# Side-chain changes in a minibinder against a Sphingobium ABC transporter substrate-binding protein

The target was an ABC transporter substrate-binding protein from Sphingobium.

Target sequence: MKKWLLSSCLLLMACGALPRDPEGSYQSITRNHVMRIGVVAPESDFGRRPAALLLNRLSQVTGARPRIVTGATEPLFQALERGDLDLVLTPLDPKTPWAAQVALSPAIAARGEGERRMQYHAAMRNGENRWIMEVEAAARDVAEPGAAS

Starting minibinder: GLEEILKMPDERKAEGLLRMVERAGGDDDAALRSDLILFFAQYGDENTREVIREFVRHFGGSPRYRKIIDDAIEALADPDYRRRIREFVAAQ

Structure prediction before any mutation:
Amino acid sequence: MKKWLLSSCLLLMACGALPRDPEGSYQSITRNHVMRIGVVAPESDFGRRPAALLLNRLSQVTGARPRIVTGATEPLFQALERGDLDLVLTPLDPKTPWAAQVALSPAIAARGEGERRMQYHAAMRNGENRWIMEVEAAARDVAEPGAAS
Amino acid sequence: GLEEILKMPDERKAEGLLRMVERAGGDDDAALRSDLILFFAQYGDENTREVIREFVRHFGGSPRYRKIIDDAIEALADPDYRRRIREFVAAQ
């Protein structure tokens, strides 16, 4: 009887060590089974395949299905900051000013070189550290060779 | 990808779609579904209809591919876009 009580206490201590989502992003996604995703509408298929693998991996981890809206980067990042979206999928220039407004995954695709190099990222609401951790892990798993360079 | 397949002559589109399905849909329809979800979201009404038309042409009434298409449409947040594409699918 006391041995399983000690095991229960260890589980509680492990939960206290996990990253937190002050706004409850990870909890809402896993509870509601829906990921709210903004997709920037590119003029090409750049990043689409690794993005598809990312969504599939996140669905496996969370049990959630994607719900997707398209738009331009700034309105989607504003929706992300308001908590109306959980994730934004977008190509970004390495010098993009938006990086300070959101948390970015490692790049999952890249094209071009030098100052014209474009990388493809998932963006998350800043501070949702459990959700960010899950997205970052999934991004590393699906990233194309050389994407982070 | 799908963009390149849509630009091919009709007689080559079937081979292109089969190769894409074989790469994406091996043991995991989820990868194909996610690729279609992102294509449907990114490339708009006209291109979505063309992809659906080609899948129906080359894969017929396959319940497997019909379910994948239906699930991809359900992921689109815009209800008017979902409705228009569902009506198009029903007409095929």
């Amino acid at each position: 009887m006391k041995k399983w009580l000690l095991s229960s206490c260890l589980l509680l201590m492990a939960c206290g060590a996990l990253p937190r989502d002050p706004e409850g992003s990870y909890q809402s996604i896993t509870r509601n089974h829906v990921m709210r995703i903004g997709v920037v509408a590119p003029e090409s298929d750049f990043g689409r395949r690794p993005a598809a693998l990312l969504l599939n991996r996140l669905s496996q981890v969370t049990g959630a299905r994607p719900r997707i809206v398209t738009g331009a980067t700034e309105p989607l990042f504003q929706a992300l900051e308001r908590g109306d979206l959980d994730l934004v999928l977008t190509p970004l220039d390495p010098k993009t000013p938006w990086a300070a407004q959101v948390a970015l995954s490692p790049a999952i695709a890249a094209r071009g070189e030098g100052e014209r190099r474009m990388q493809y990222h998932a963006a998350m609401r800043n501070g949702e550290n459990r959700w960010i951790m899950e997205v970052e892990a999934a991004a590393r798993d699906v990233a194309e060779p050389g994407a982070a360079s | 990808g799908l963009e390149e397949i849509l630009k091919m002559p009709d007689e080559r589109k079937a081979e292109g779609l089969l190769r894409m399905v074989e790469r994406a849909g091996g043991d995991d329809d989820a990868a194909l579904r996610s690729d279609l979800i992102l294509f449907f979201a990114q490339y708009g009404d006209e291109n979505t209809r063309e992809v659906i038309r080609e899948f129906v042409r080359h894969f017929g009434g396959s319940p497997r591919y019909r379910k994948i298409i239906d699930d991809a449409i359900e992921a689109l947040a815009d209800p008017d876009y979902r409705r228009r594409i569902r009506e198009f699918v029903a007409a095929q």

All structures and binding outcomes described here come from computational prediction, and none was measured.

## D35E + Q42E

Predicted affinity increased with D35E + Q42E, both in the binder's third helix. D35 had formed a salt bridge with the target's R48, whereas the longer E35 lay against target A52. Q42 had rested on target V39 and P42; E42 kept the P42 contact and took over the bridge to R48. Binder Y43 lost a hydrogen bond to the backbone of target D45.

Position 42 may be the better place from which to pair with the arginine, although neither change was tested alone. This variant became the running best.

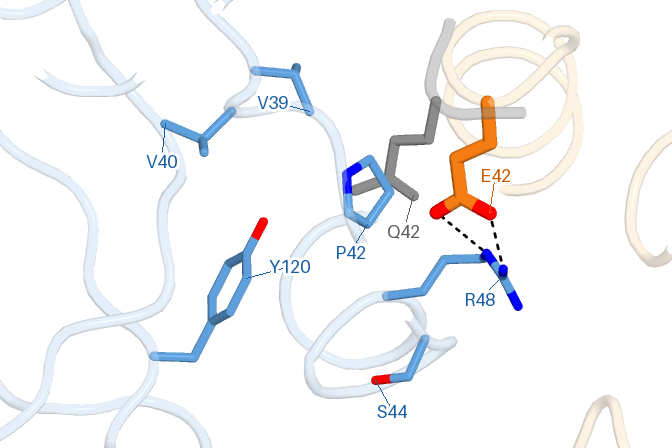
Q42E beside target V39, P42, S44 and R48, with the old side chain gray, the new one orange and target residues blue. Throughout, dashed lines are the polar contacts of just the one model drawn; the text goes by what most predictions agree on, which may be fewer bonds.

## F39H

The calculation disfavored F39H, also in the third helix. The phenylalanine had only grazed target R48, and histidine made no lasting contact with the target. Losing so light a touch is an incomplete explanation. F39 stayed in place.

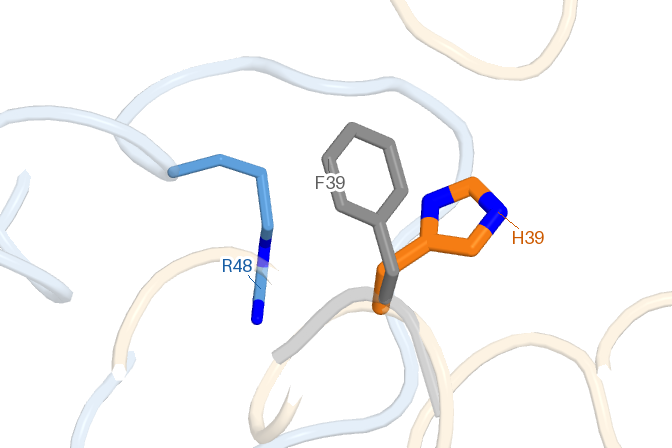
F39H with target R48.

## S34A

S34A brought a predicted loss and was dropped. Serine and alanine at this third-helix position both sat against target A52, so the contacts did not show what the hydroxyl had contributed.

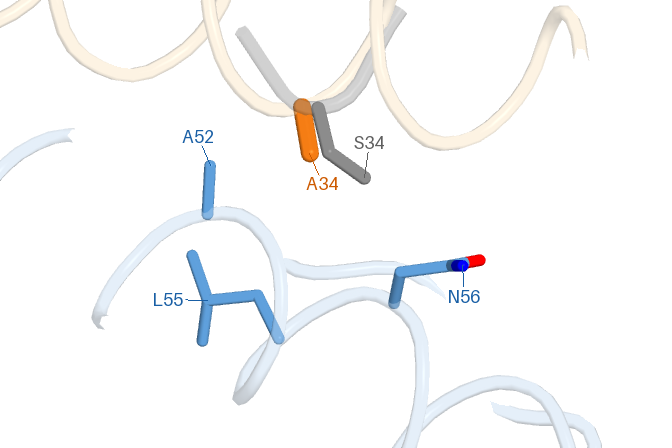
S34A near target A52, L55 and N56.

## I37L

I37L was predicted to be harmless, though it offered no gain. Both isomers reached from the third helix to I68 on a target strand, while binder E35 shifted from target A52 to R48. The I68 patch apparently accepted either branching pattern in a hydrophobic partner. The running best kept I37.

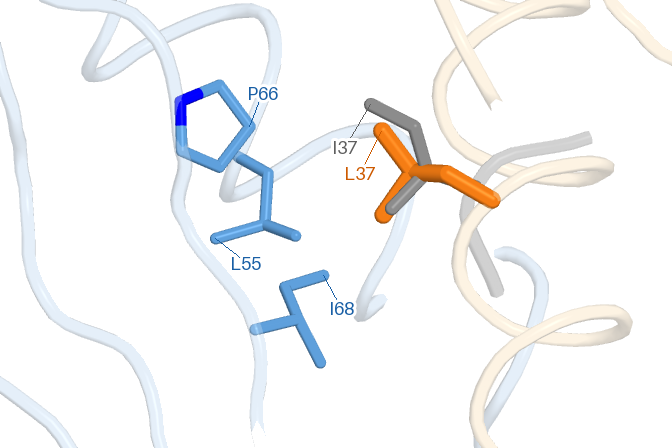
I37L with target L55, P66 and I68.

## A30G + A75I

Predicted affinity fell sharply with A30G + A75I, and the binder could no longer be placed reliably. A30, in the third helix, had brushed target N56. A75, in the fifth, had lain against target P66 and shared a backbone hydrogen bond with I68.

A bulky isoleucine might crowd that close approach of the backbones, and glycine tends to destabilize helices. Either could have been responsible, and both were discarded.

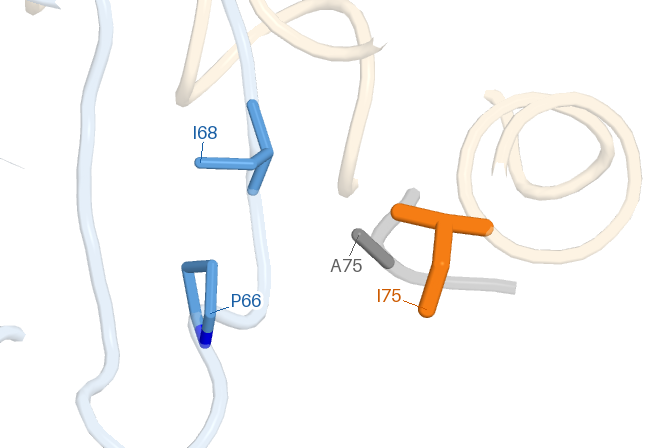
A75I near target P66 and I68, with the variant laid onto the earlier design's pose.

## L2I + E35D

The pair L2I + E35D was strongly disfavored by the calculation, which left the binding pose uncertain. L2, in the first helix, had no regular target partner, while E35 had rested on target A52. Aspartate had been tolerated at 35 in the starting design, so the difficulty may have come from combining it with E42, or from L2I. Neither change was kept.

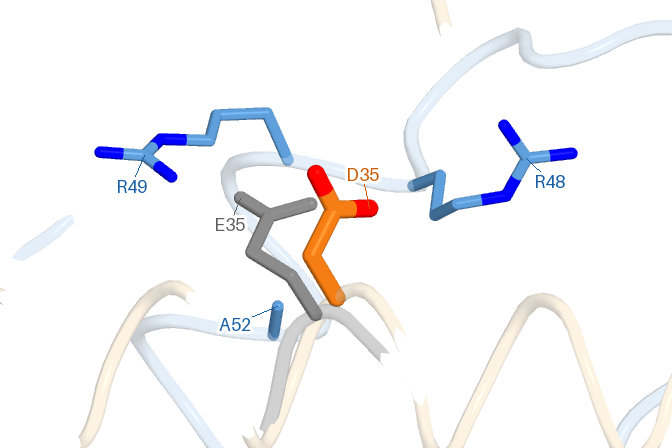
E35D near target R48, R49 and A52.

## E35N + A41L

Predicted affinity was lower for E35N + A41L, and the running best stood. The shorter, neutral N35 only skimmed target R48 and A52. Further along the third helix, A41 had touched target I68, and leucine extended that contact to V39 and T70. The added hydrophobic contact did not deliver a net benefit, but the weakened contact at 35 may have masked its effect.

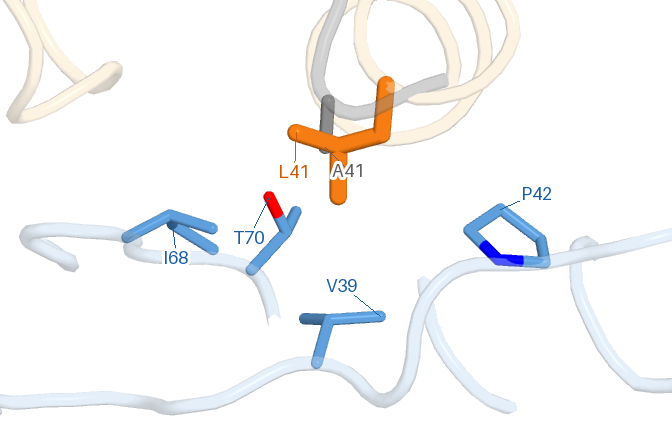
A41L among target V39, P42, I68 and T70.

## F39R

F39R left predicted affinity essentially unchanged and was not adopted. Arginine lay more fully against target R48 than phenylalanine had. Guanidinium groups can stack despite their like charges, and closer contact may have roughly offset the repulsion.

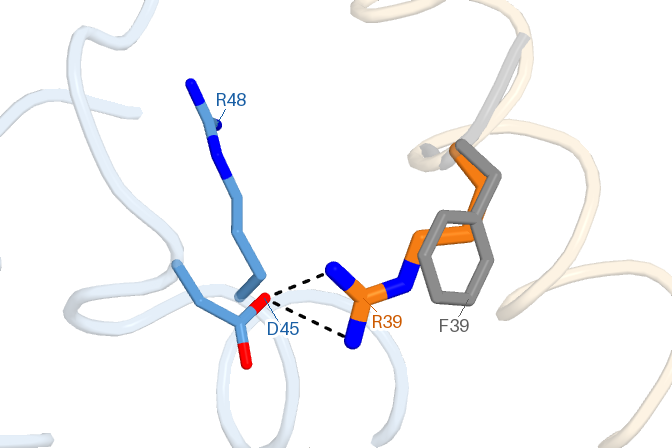
F39R beside target D45 and R48.

## E35Q + L38D

A large predicted loss followed E35Q + L38D, and no dependable pose emerged. L38 had projected from the third helix onto R48, A51, A52 and L55 of the target's helix, a largely nonpolar surface. Burying a short, charged aspartate there would cost its hydration, which makes L38D the likelier cause. However, E35Q also removed a charge next to target A52, and the effects were not separated. Both changes were set aside.

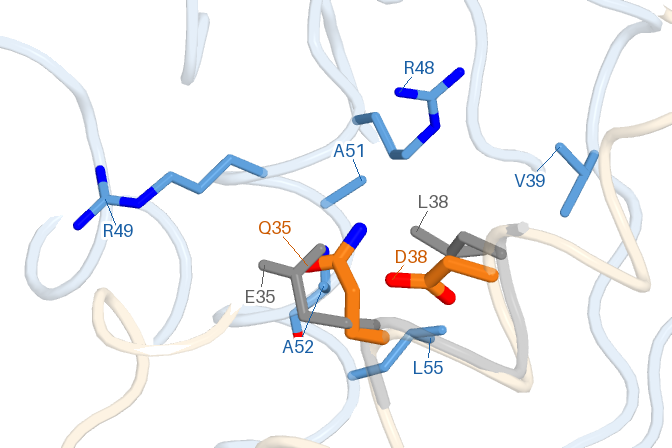
L38D and E35Q near target V39, R48, R49, A51, A52 and L55, with the variant laid onto the earlier design's pose.

## E35L + T48Y

Together, E35L + T48Y were predicted to be harmful. Leucine preserved the contact with target A52. The binder's T48, in its fourth helix, had made no persistent target contact, whereas tyrosine hydrogen-bonded to the backbone of target S44. The backbone of binder M20 also gained a bond to target R49.

Those additions may not have repaid the loss of an acid near the target's arginines, or the tyrosine may have carried its own cost. The pair was not retained.

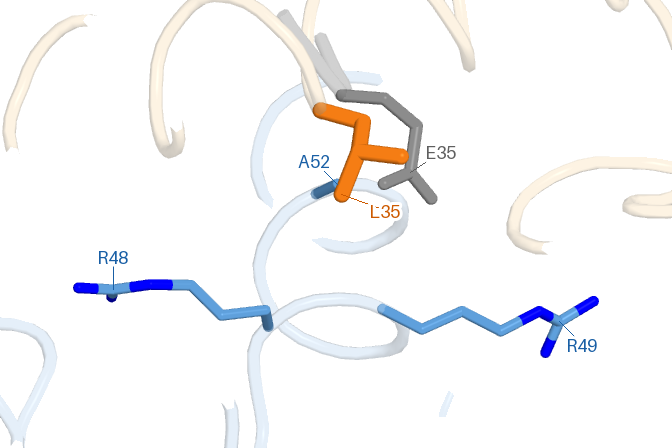
E35L with target R48, R49 and A52.

## G1N + A30T

Predicted affinity decreased with G1N + A30T, so the running best was unchanged. At the binder's N-terminus, glycine had grazed target D45, and asparagine grazed R48 as well. T30 turned a faint contact with target N56 into a hydrogen bond, but binder R82 came close to target R67. That repulsion, or threonine's modest helix propensity, could have outweighed the new bond.

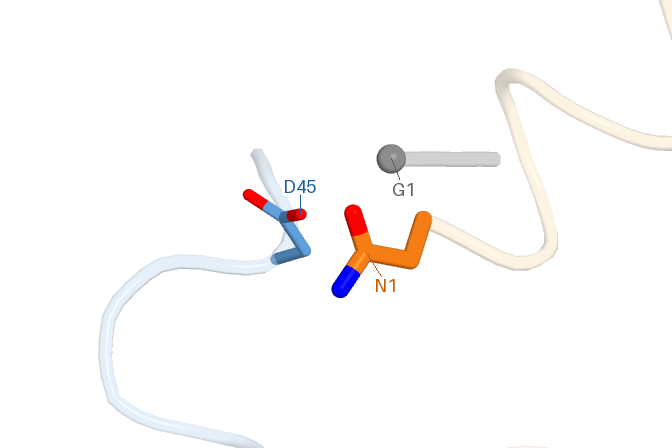
G1N near target D45, with the old binder laid onto the new pose.

## L38M

L38M produced a predicted gain and became the running best. Methionine retained leucine's contacts with target R48, A51, A52 and L55, and also reached V39 and L89 on the target's strands. Binder S34 additionally settled against target N56. The longer, flexible side chain probably filled the hydrophobic recess between helix and strands more completely.

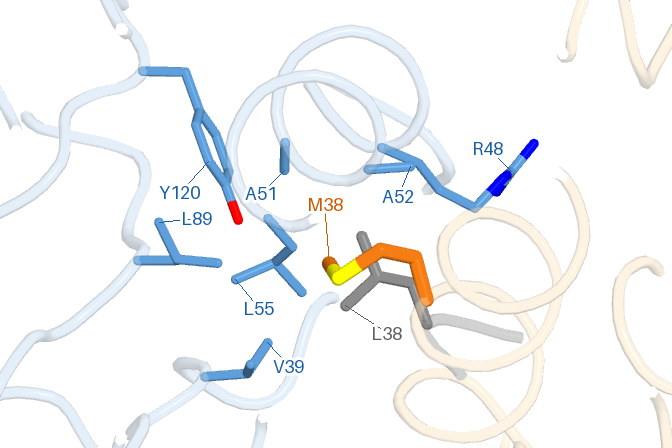
L38M among target V39, R48, A51, A52, L55 and L89.

## F39H + Y81Q

The calculation favored F39H + Y81Q. In the M38 background, F39 already lay against target R48; histidine kept that contact and added a hydrogen bond to it. In the binder's sixth helix, Y81 had lacked a steady partner, and glutamine just reached target T70. An unfavorable approach between binder R23 and target R49 disappeared.

F39H alone had been disfavored earlier, when it failed to engage R48. M38 or Q81 may have allowed it to sit differently, so histidine cannot take the credit by itself. Both changes were carried forward.

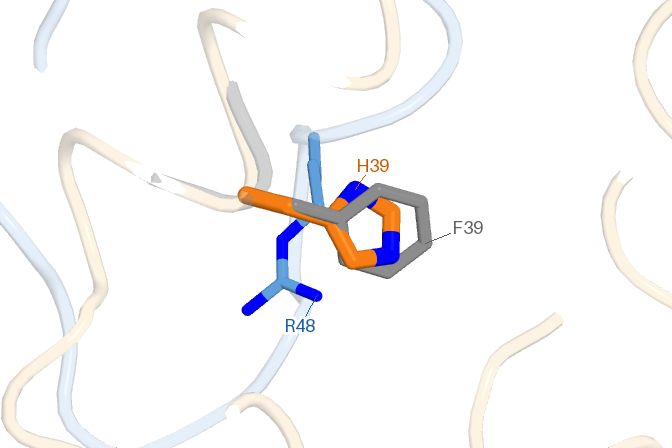
F39H with target R48.

## L18A

L18A was predicted to be helpful and joined the running best. Neither residue at this second-helix position contacted the target consistently. Elsewhere, the backbone of binder G25 gained hydrogen bonds to target N56 and Q60, and E35 came against target R49, while binder L2 lost its contacts with target D45. The smaller side chain presumably acted indirectly, letting the binder settle differently along the target's helix.

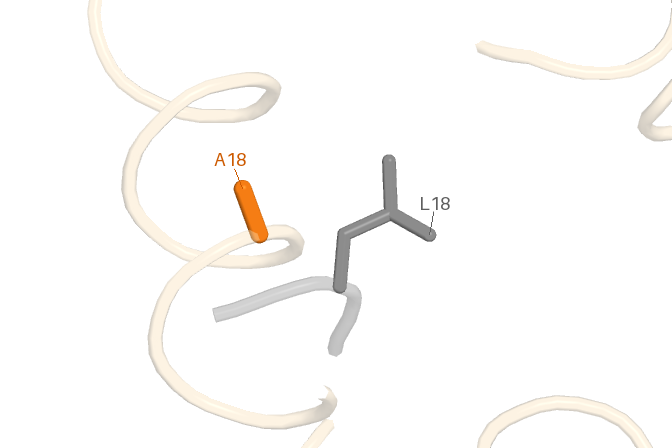
L18A, with the old binder laid onto the new pose and no target residue close enough to be drawn.

## I37E + D45P

Predicted affinity was much lower with I37E + D45P, and neither was kept. Glutamate left target I68 for P66. The binder's loop residue D45 had lightly touched target E43, and proline lost that contact.

Binder A41 and Y43 gained hydrogen bonds to target T70 and R48, respectively. However, G25 lost its bonds to target N56 and Q60, M20 stopped resting on target R49, and R23 again approached that arginine. Replacing I68's hydrophobic partner with a charge is a plausible cause, although proline may also have distorted the loop.

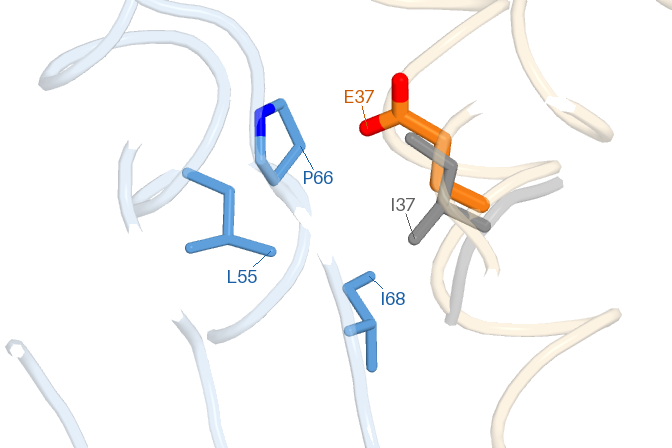
I37E near target L55, P66 and I68.

## What this target wants from a binder

The best design overall carried L18A + D35E + L38M + F39H + Q42E + Y81Q. Its predicted affinity was far higher than that of the start, and its interface was modelled with confidence.

Final minibinder: GLEEILKMPDERKAEGLARMVERAGGDDDAALRSELIMHFAEYGDENTREVIREFVRHFGGSPRYRKIIDDAIEALADPDQRRRIREFVAAQ

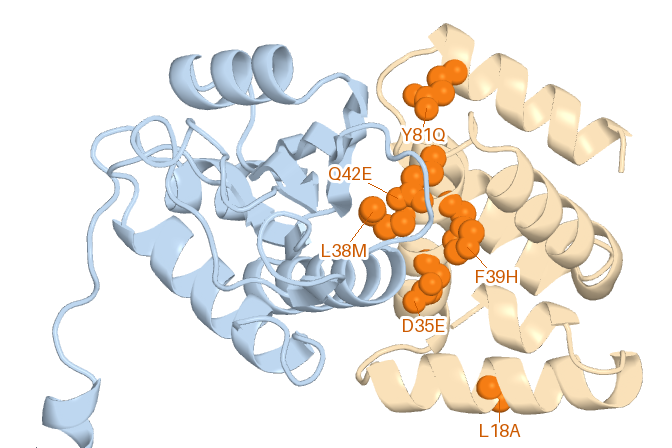
The final complex, with the target pale blue, the binder pale orange and side chains that differ from the start as orange spheres.

The predictions favored a hydrophobic center on the binder's third helix. Methionine at 38 reached past the target's helix to V39 and L89, and either isoleucine or leucine at 37 covered target I68. Serine was preferred to alanine at 34.

Around that center, the calculation favored partners for the target's arginines. In the final model, E35 formed a salt bridge with R49 and E42 with R48, which also hydrogen-bonded to binder H39 and T48. The value of histidine depended on its context. Backbone hydrogen bonds secured the edges, from binder G25 to target N56 and Q60, and from binder A75 and A77 to target I68. A small residue at 18 was favored, apparently for its effect on the fit.

The predictions argued against acids at 37 or 38, bulk at 75 and replacement of E35, though each was tested only alongside another change. Extra hydrogen bonds or wider contact did not by themselves assure a predicted gain.